# Side-chain replacements in a nanobody directed at a phenylalanine–tRNA ligase domain

The starting design was a 125-residue nanobody (VHH) modelled against the tRNA-binding domain of the phenylalanine–tRNA ligase beta subunit from Chlamydia muridarum.

Target sequence: PDSLNTVVTGKVLSTSPHPDAERLSVAIVFDGKEERQIICGAPNCRAGIIVPVALPGAKIRNALGEVTTIKKSKIRGLESLGMCCGADELGFPHLQTGERGIFEFPENTPLGESAC

Starting binder sequence: EVQLLESGGGEVQPGGSLRLSCAASGFTFSTSAMSWYRQAPGKQREWVSTIGVEGETNYAESVKGRFTISRDNAKNTLYLQMSSLRAEDTAVYYCAKLKPYSSTIPVEDIDPEYWGQGTLVTVKP

This is the structural model for those sequences.
């Protein structure tokens, strides 16, 4: 039953502005198996990058190291079926760049594999 | 069960000050991000201020320099010190517990998961 605690590598296929929030984007992200709408607030969220994707049920770490569970949710009125994670949320706060940045894997990283 | 109980609202003259409090219970306060929202008559509820787990603060532009959010983790209490109040600050003010913190979402866009009942602040014309 741990299939829901996984953060996987995913590719941002497209982004568009969130209609109701200036600093949010509506991203379509391929997680190795299916495309998902994910609301992202990171300034570096853009098409073509490979990022850690926390699927619903996945556990991530907050800034104090506490594990939290990602849920399917609405963010400013639009559904988000996961979360693109920063390095701090993967447990590597020393690699975090900038405020609200998501972690970018090297080009050609295989998709849908464990990002931890 | 989560409870958020606001107090400190009332009537005040323009330019005046009020301090709002929110007593929290039913969750681990010290590891939760907390916010104030407000709702003026006939308007949508709007974000006012957020304080994060590590004490970082953020404010809506309309209140920067006039409002100060703070927390006392020993008393499980959230505060909003309001000064230089204006008529447009008239609203019901709500304490909110935010969903678990994520560093990739701007604090004003993190949805609350629990709300208090509100305390009315009236700034006289």
């Amino acid at each position: 039953p741990d299939s829901l605690n996984t953060v996987v590598t995913g590719k941002v296929l497209s982004t568009s502005p969130h209609p109701d929030a200036e600093r949010l984007s509506v991203a379509i992200v391929f997680d190795g198996k299916e495309e998902r709408q994910i609301i992202c607030g990171a300034p570096n969220c853009r098409a073509g990058i490979i990022v850690p994707v926390a699927l619903p049920g996945a556990k991530i770490r907050n800034a104090l190291g506490e594990v939290t569970t990602i849920k399917k949710s609405k963010i400013r009125g639009l559904e988000s079926l996961g979360m693109c994670c920063g390095a701090d949320e993967l447990g590597f706060p020393h690699l975090q760049t900038g405020e609200r940045g998501i972690f970018e894997f090297p080009e050609n990283t295989p998709l849908g594999e464990s990002a931890c | 069960e989560v409870q958020l109980l606001e107090s400190g609202g009332g009537e005040v003259q323009p330019g005046g000050s009020l301090r709002l409090s929110c007593a929290a219970s039913g969750f681990t306060f010290s590891t939760s991000a907390m916010s104030w929202y407000r709702q003026a008559p006939g308007k949508q509820r709007e974000w006012v201020s957020t304080i994060g787990v590590e004490g970082e603060t953020n404010y809506a532009e309309s209140v920067k320099g006039r409002f100060t959010i703070s927390r006392d983790n020993a008393k499980n209490t959230l505060y909003l010190q309001m000064s230089s109040l204006r008529a447009e600050d008239t609203a019901v003010y709500y304490c909110a517990k935010l969903k678990p913190y994520s560093s990739t979402i701007p604090v004003e866009d993190i949805d609350p998961e629990y709300w208090g009942q509100g305390t009315l602040v009236t700034v006289k014309p």

Numbering runs sequentially along each chain, not by an antibody scheme. All structures and binding outcomes described here were computed, and none was measured.

The binder sat on the target mainly through its third complementarity-determining region, CDR3. Its P100 and S102 rested on target T68 and M83, respectively, while S102 and S103 supplied hydrogen bonds to the target's acidic D88/E89 patch. The backbone of binder T104 paired with that of target G41 and A42, and binder P106 lay against target R23, L24, G41 and R100. Binder E108 formed a salt bridge with target R23, and D109 formed one with target R76 while touching L24. From CDR2, V53 leaned on target L64.

Each variant was built on the working design, the best obtained up to that point. Replaced residues always belong to the binder.

## 1. E56N

E56N exchanged an acid for a shorter, neutral amide in CDR2, where the glutamate had no consistent target contact. Carrying E56N, the binder formed a predicted interaction that roughly matched that of the starting design. N56 hydrogen-bonded to the backbone of target A63, as did binder S103, and binder A33 and V53 met target E66 and G65, respectively. These additions brought no evident advantage, and the replacement was not kept.

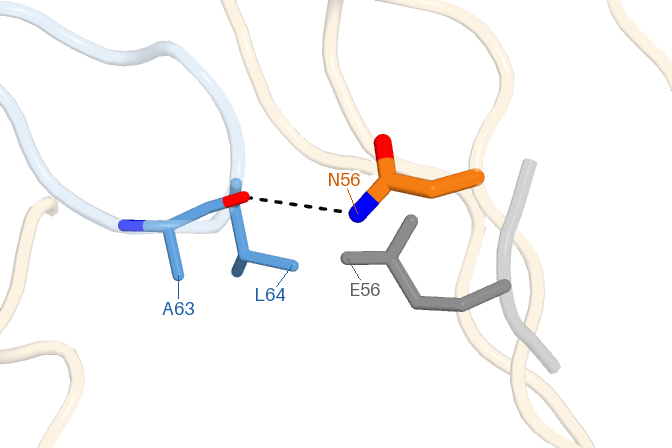
E56N beside target A63 and L64, with the old side chain gray, the new one orange and target residues blue. Throughout, dashed lines are the polar contacts of just the one model drawn; the description keeps to bonds found in a majority of the models.

## 2. N58Y

N58Y placed an aromatic ring at another CDR2 position lacking a stable partner. Introducing it left the predicted affinity essentially unchanged. Y58 lay against target L64, a contact perhaps too peripheral to matter, and N58 was retained.

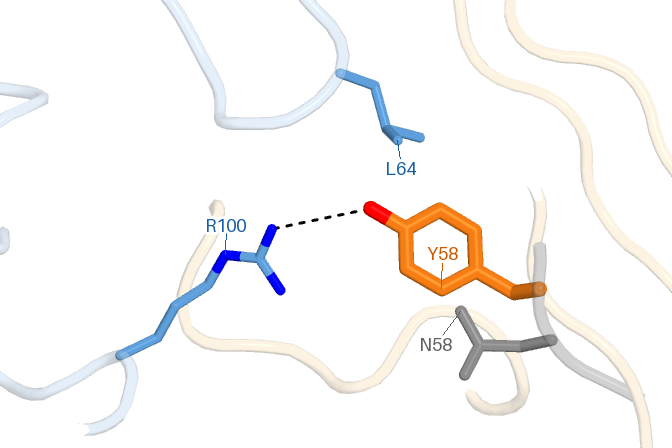
N58Y with target L64 and R100.

## 3. T104R

T104R put a long, cationic side chain on the CDR3 residue whose backbone paired with target G41 and A42. According to the model, it likely had little effect on binding. R104 formed salt bridges with target D88 and E89, contacted A42, R100 and I102, and hydrogen-bonded to the R100 backbone. The original backbone pairing was no longer seen, so gains and losses may have cancelled. T104 stayed.

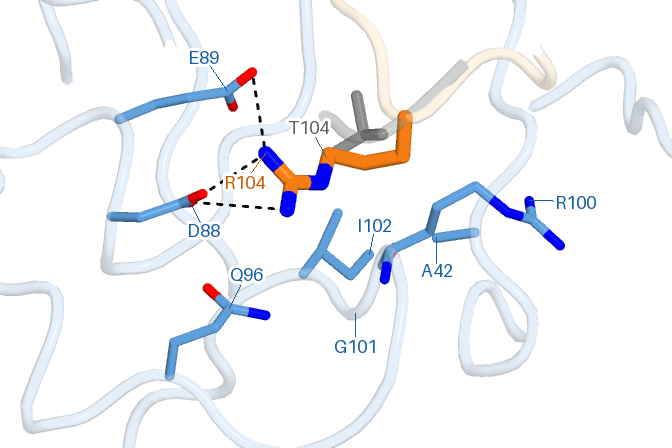
T104R among target A42, D88, E89, R100 and I102.

## 4. V53Y

V53Y enlarged the CDR2 residue resting on target L64. The variant was predicted to bind less avidly than the working design and was dropped. No reliable bound arrangement emerged, so crowding of the target loop by the ring is only a possible explanation.

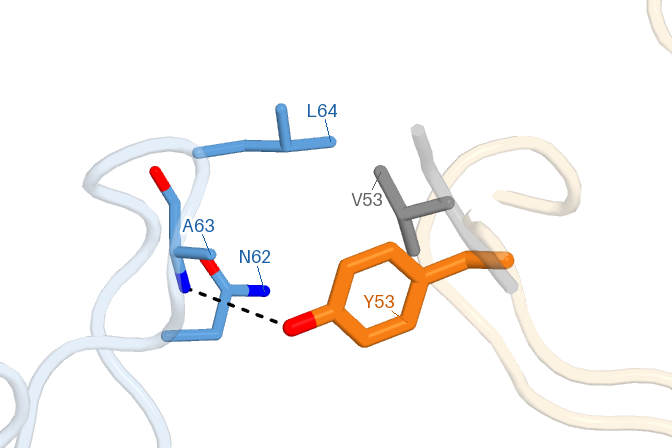
V53Y with target N62, A63 and L64.

## 5. I105T and P106V

I105T and P106V altered adjacent CDR3 residues. I105 had grazed target I39, C40, G41, I75 and R100, while P106 sat against target R23, L24, G41 and R100. Modelled binding was greatly diminished, and the pair was rejected. The binder could not be placed with confidence. Losing hydrophobic surface, proline's backbone restraint or both may have unsettled the loop.

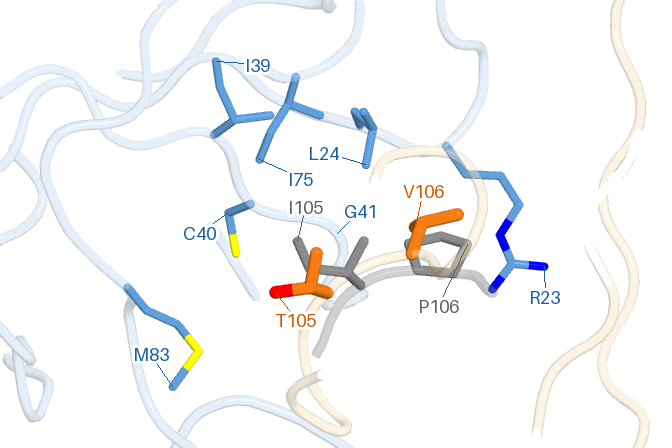
I105T and P106V with target R23, L24, I39, G41 and I75.

## 6. P106L

P106L changed only the proline lying on target R23, L24, G41 and R100. Relative to the working design, it seemed to disfavor complex formation in the model, and P106 was kept. The new contacts were uncertain. Since leucine is also nonpolar, proline's compact shape or rigidity probably mattered more than hydrophobicity alone.

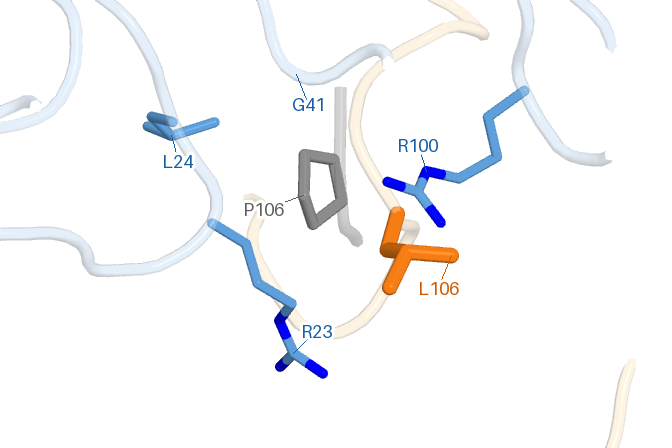
P106L with target R23, L24, G41 and R100.

## 7. Y101T

Y101T substituted a small, branched side chain for a CDR3 tyrosine that only brushed target N62. With it, the binder formed a far stronger predicted interaction, and this variant became the working design. The T101 backbone hydrogen-bonded to target N62. Elsewhere, binder A33 in CDR1 settled onto target L64 and E66, and binder T50 onto L64. Removing a bulky, poorly engaged ring probably let this target loop fit more closely against the nanobody.

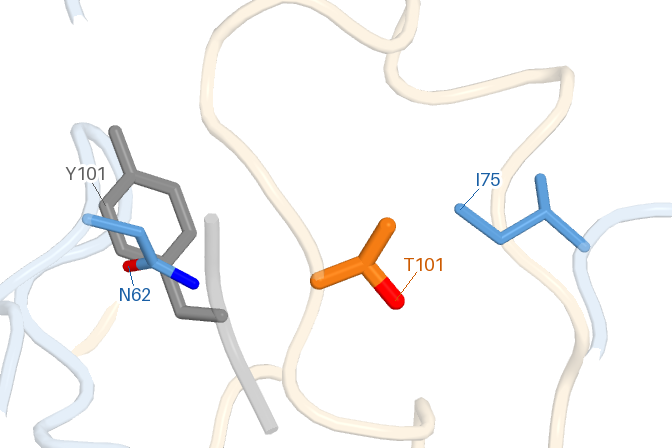
Y101T near target N62 and I75, with the old binder superimposed on the new pose.

## 8. K99A

K99A truncated a CDR3 lysine that hydrogen-bonded to the backbone of target K74. Introducing it sharply decreased the computed affinity, so K99 remained. A99 had no persistent target contact, and binder V53 lost its packing against target L64. The lysine may act as a tether that helps position the wider interface.

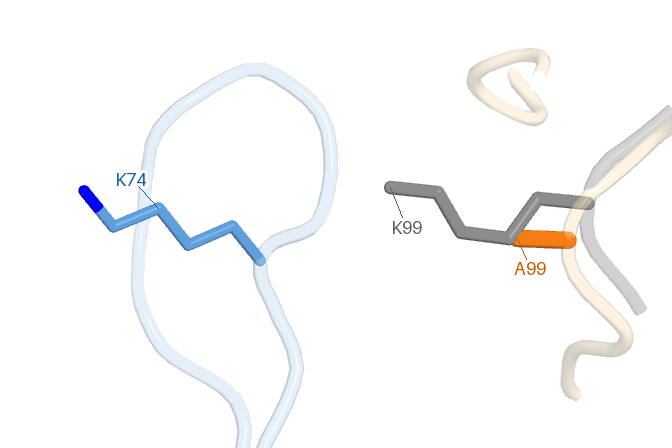
K99A beside target K74.

## 9. E108K and D111T

E108K reversed a charge paired with target R23, and D111T replaced an aspartate that lay against target R76 and hydrogen-bonded to its backbone. The model indicated that together they likely diminished binding severely, and neither was adopted. No dependable pose was obtained. Poorer charge complementarity with the arginines is a plausible cause, although the two effects could not be separated.

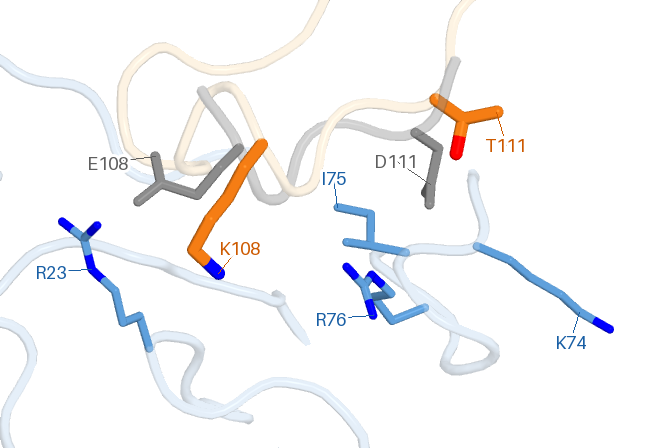
E108K and D111T with target R23, K74, I75 and R76.

## 10. V53G

V53G removed the side chain of a valine that now contacted target L64, G65 and E66 and paired with the L64 backbone. This variant was expected to bind far less avidly than the working design and was discarded. Its placement was unresolved. Glycine offers little packing surface and loosens the backbone; taken with V53Y, the result suggested a site suited to a modest side chain.

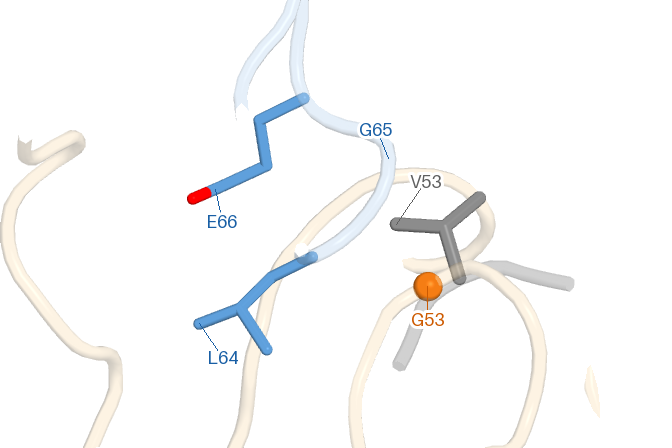
V53G with target L64, G65 and E66.

## 11. G52Y and D109E

G52Y added a ring to a CDR2 glycine that skimmed target L64. D109E lengthened an aspartate that touched target L24 and formed salt bridges with R23 and R76. Predicted binding was much reduced, and both were set aside. Without a trustworthy structure, crowding at binder position 52 could not be distinguished from a misplaced carboxylate at 109.

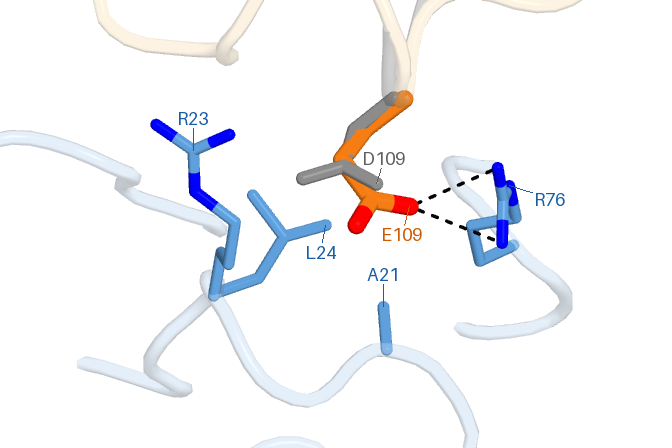
D109E with target A21, R23, L24 and R76.

## 12. T104L

T104L replaced a threonine that now nestled against target C40, G41 and A42. Its hydroxyl bonded to the G41 backbone, and its own backbone to target G41, A42 and R100. Relative to the working design, leucine was predicted to disfavor complex formation and was not retained.

L104 kept the G41 backbone pairing and contacted target A42, C85, R100, G101 and I102. Binder S103 gained contact with target N62 but lost its bond to A63, while binder P106 and E108 lost packing on target R100 and R23, respectively. The added nonpolar contact apparently did not repay the missing hydrogen bonds and disturbed neighbors.

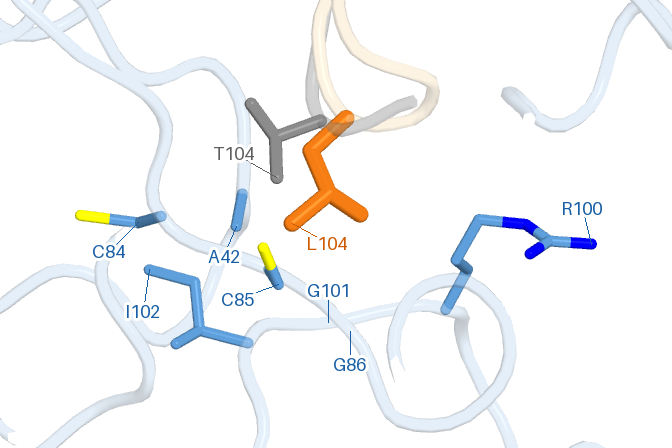
T104L among target A42, C85, R100, G101 and I102.

## 13. T104S and I110L

T104S removed a methyl group beside target C40, G41 and A42, and I110L reshaped a CDR3 residue in marginal contact with target L64. Carrying both, the binder formed a far weaker computed interaction, and the working design stood. S104 preserved the backbone pairing but packed only against target A42, without threonine's side-chain hydrogen bond. L110 remained marginal, and binder D111 lost its packing on target R76. A looser CDR3 fit may have been responsible, but neither replacement was isolated.

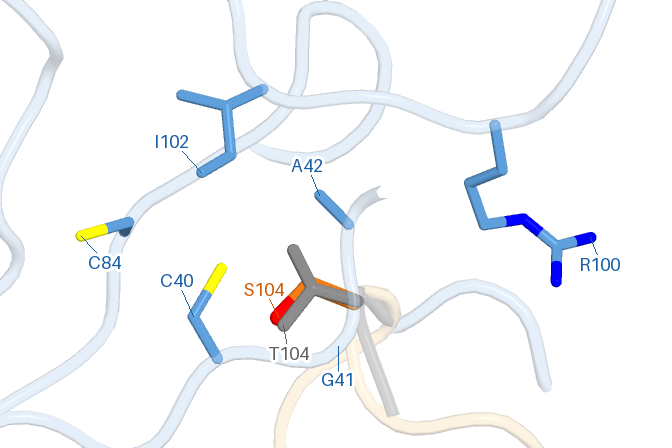
T104S with target C40, G41, A42 and R100.

## 14. T104A

T104A stripped both hydroxyl and methyl from the same threonine against target C40, G41 and A42. Introducing it lowered the predicted affinity, and it was not carried forward. A104 still paired with the target G41 and A42 backbone, but its packing was gone, as was that of binder V53 on target L64. The threonine side chain thus appeared to contribute beyond backbone pairing.

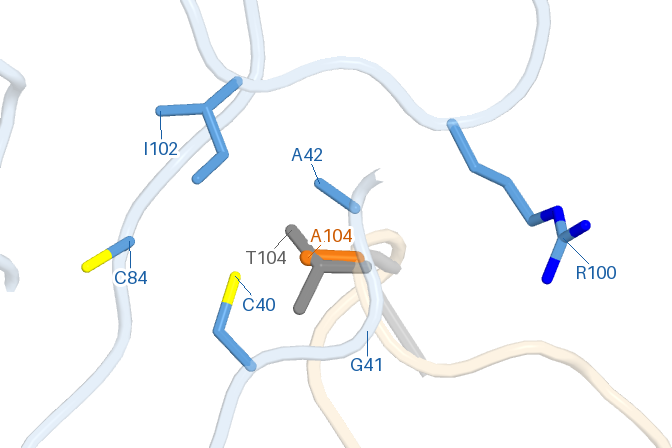
T104A with target C40, G41, A42 and R100.

## 15. V53W and D111S

V53W put a large indole where valine met target L64, G65 and E66, and D111S removed the carboxylate beside target R76. By the model's account, the pair likely impaired binding greatly, and it was rejected. No convincing complex was found. Excess bulk would agree with V53Y, though the lost aspartate could also have contributed.

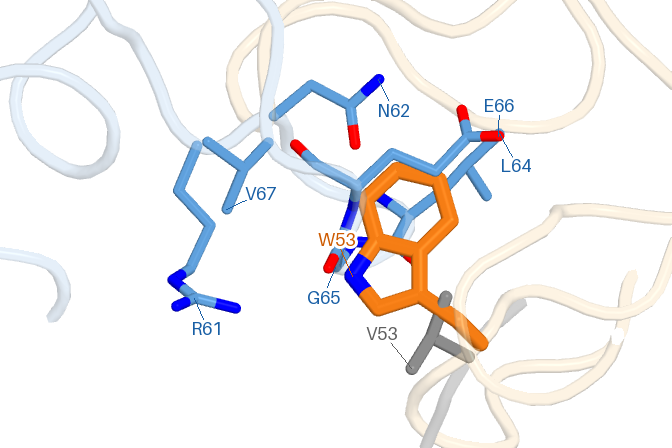
V53W near target R61, N62, L64, G65 and E66, with the variant superimposed on the earlier design's pose.

## 16. E56D and T101Y

E56D shortened a glutamate that had come to rest on target L64, and T101Y restored tyrosine where the binder backbone bonded to target N62. The variant was predicted to bind far less avidly and was abandoned. D56 had no lasting contact, Y101 scarcely reached target N62, and binder A33 lost its hold on target L64 and E66. This mirrored variant 7 and pointed to the tyrosine, without excluding a cost from E56D.

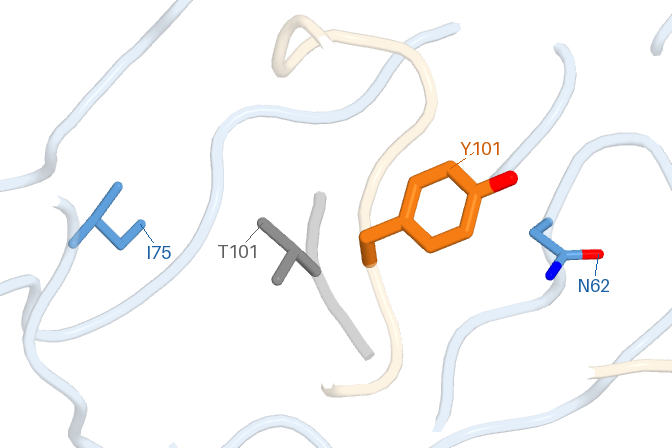
T101Y with target N62 and I75.

## 17. E56N and V107P

E56N in CDR2 and V107P in CDR3 replaced residues that both lay against target L64. Predicted binding was enhanced, and both entered the working design. N56 hydrogen-bonded to the backbone of target A63, whereas P107 made no regular contact. Binder V53 and I105 lost packing on target L64 and I39, respectively, and binder T104 lost its backbone pairing with target G41.

The contacts alone did not explain the gain. Proline may have stiffened CDR3 in a useful shape, but E56N had been neutral only in an earlier background, so neither replacement can take sole credit.

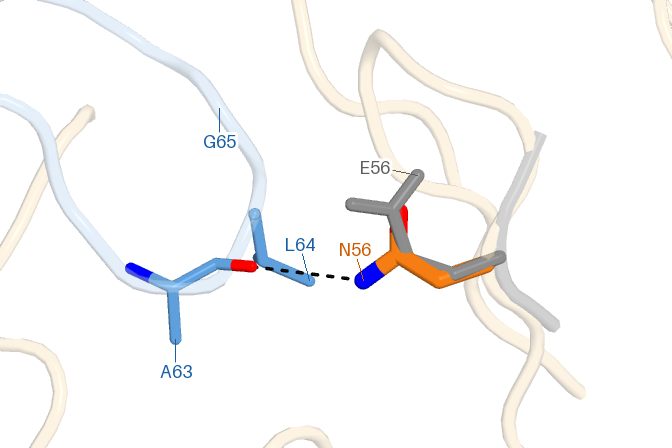
E56N with target A63, L64 and G65.

## 18. T101L and P106I

T101L enlarged the residue whose backbone bonded to target N62, and P106I replaced the proline resting on target R23 and R100. Relative to the working design, the pair seemed strongly to disfavor the modelled complex and was not kept. The geometry remained uncertain. Renewed bulk at 101 and lost rigidity at 106 would each fit earlier variants.

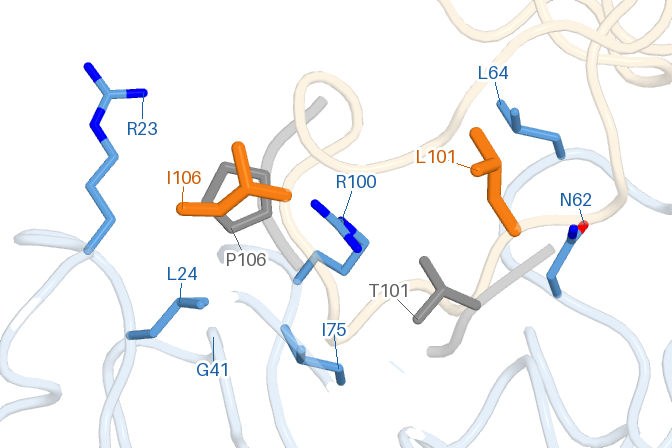
T101L and P106I with target R23, L24, N62, I75 and R100.

## The final design and the target's preferences

The best design was variant 17, carrying E56N, Y101T and V107P. It was predicted to bind far better than the starting design, with moderate confidence in its interface.

Final binder sequence: EVQLLESGGGEVQPGGSLRLSCAASGFTFSTSAMSWYRQAPGKQREWVSTIGVEGNTNYAESVKGRFTISRDNAKNTLYLQMSSLRAEDTAVYYCAKLKPTSSTIPPEDIDPEYWGQGTLVTVKP

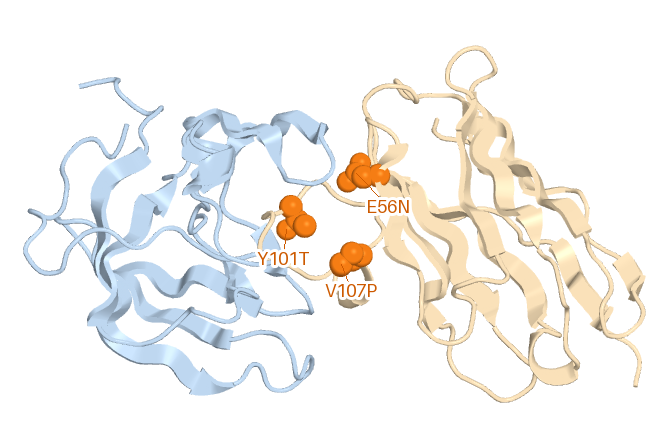
The final complex, with the target pale blue, the binder pale orange and side chains that differ from the start as orange spheres.

The predictions favored a close fit around the target segment from R61 to E66. Binder A33, T50 and V53 supplied packing there, E54 paired with target R61, and N56 and S103 bonded to the target A63 backbone. The clearest gain came from threonine in place of tyrosine at binder position 101. At 53, compact valine was preferred to both glycine and an aromatic ring.

Along CDR3, the predictions favored lysine at 99 to reach the target K74 backbone, threonine at 104 to fit against target C40 to A42, and proline at 106 against target R23 and R100. Arginine was tolerated at 104 in the starting design, without benefit. Evidence from paired replacements was less direct, but supported nonpolar I105 near target L24 and I75, P107 together with N56, and acidic E108, D109 and D111 facing target R23 and R76.

The predictions argued against large rings at binder positions 53 and 101, trimming K99 or T104, putting leucine at 104, replacing P106, and removing negative charge opposite the target arginines. Additional contacts did not by themselves ensure better predicted binding.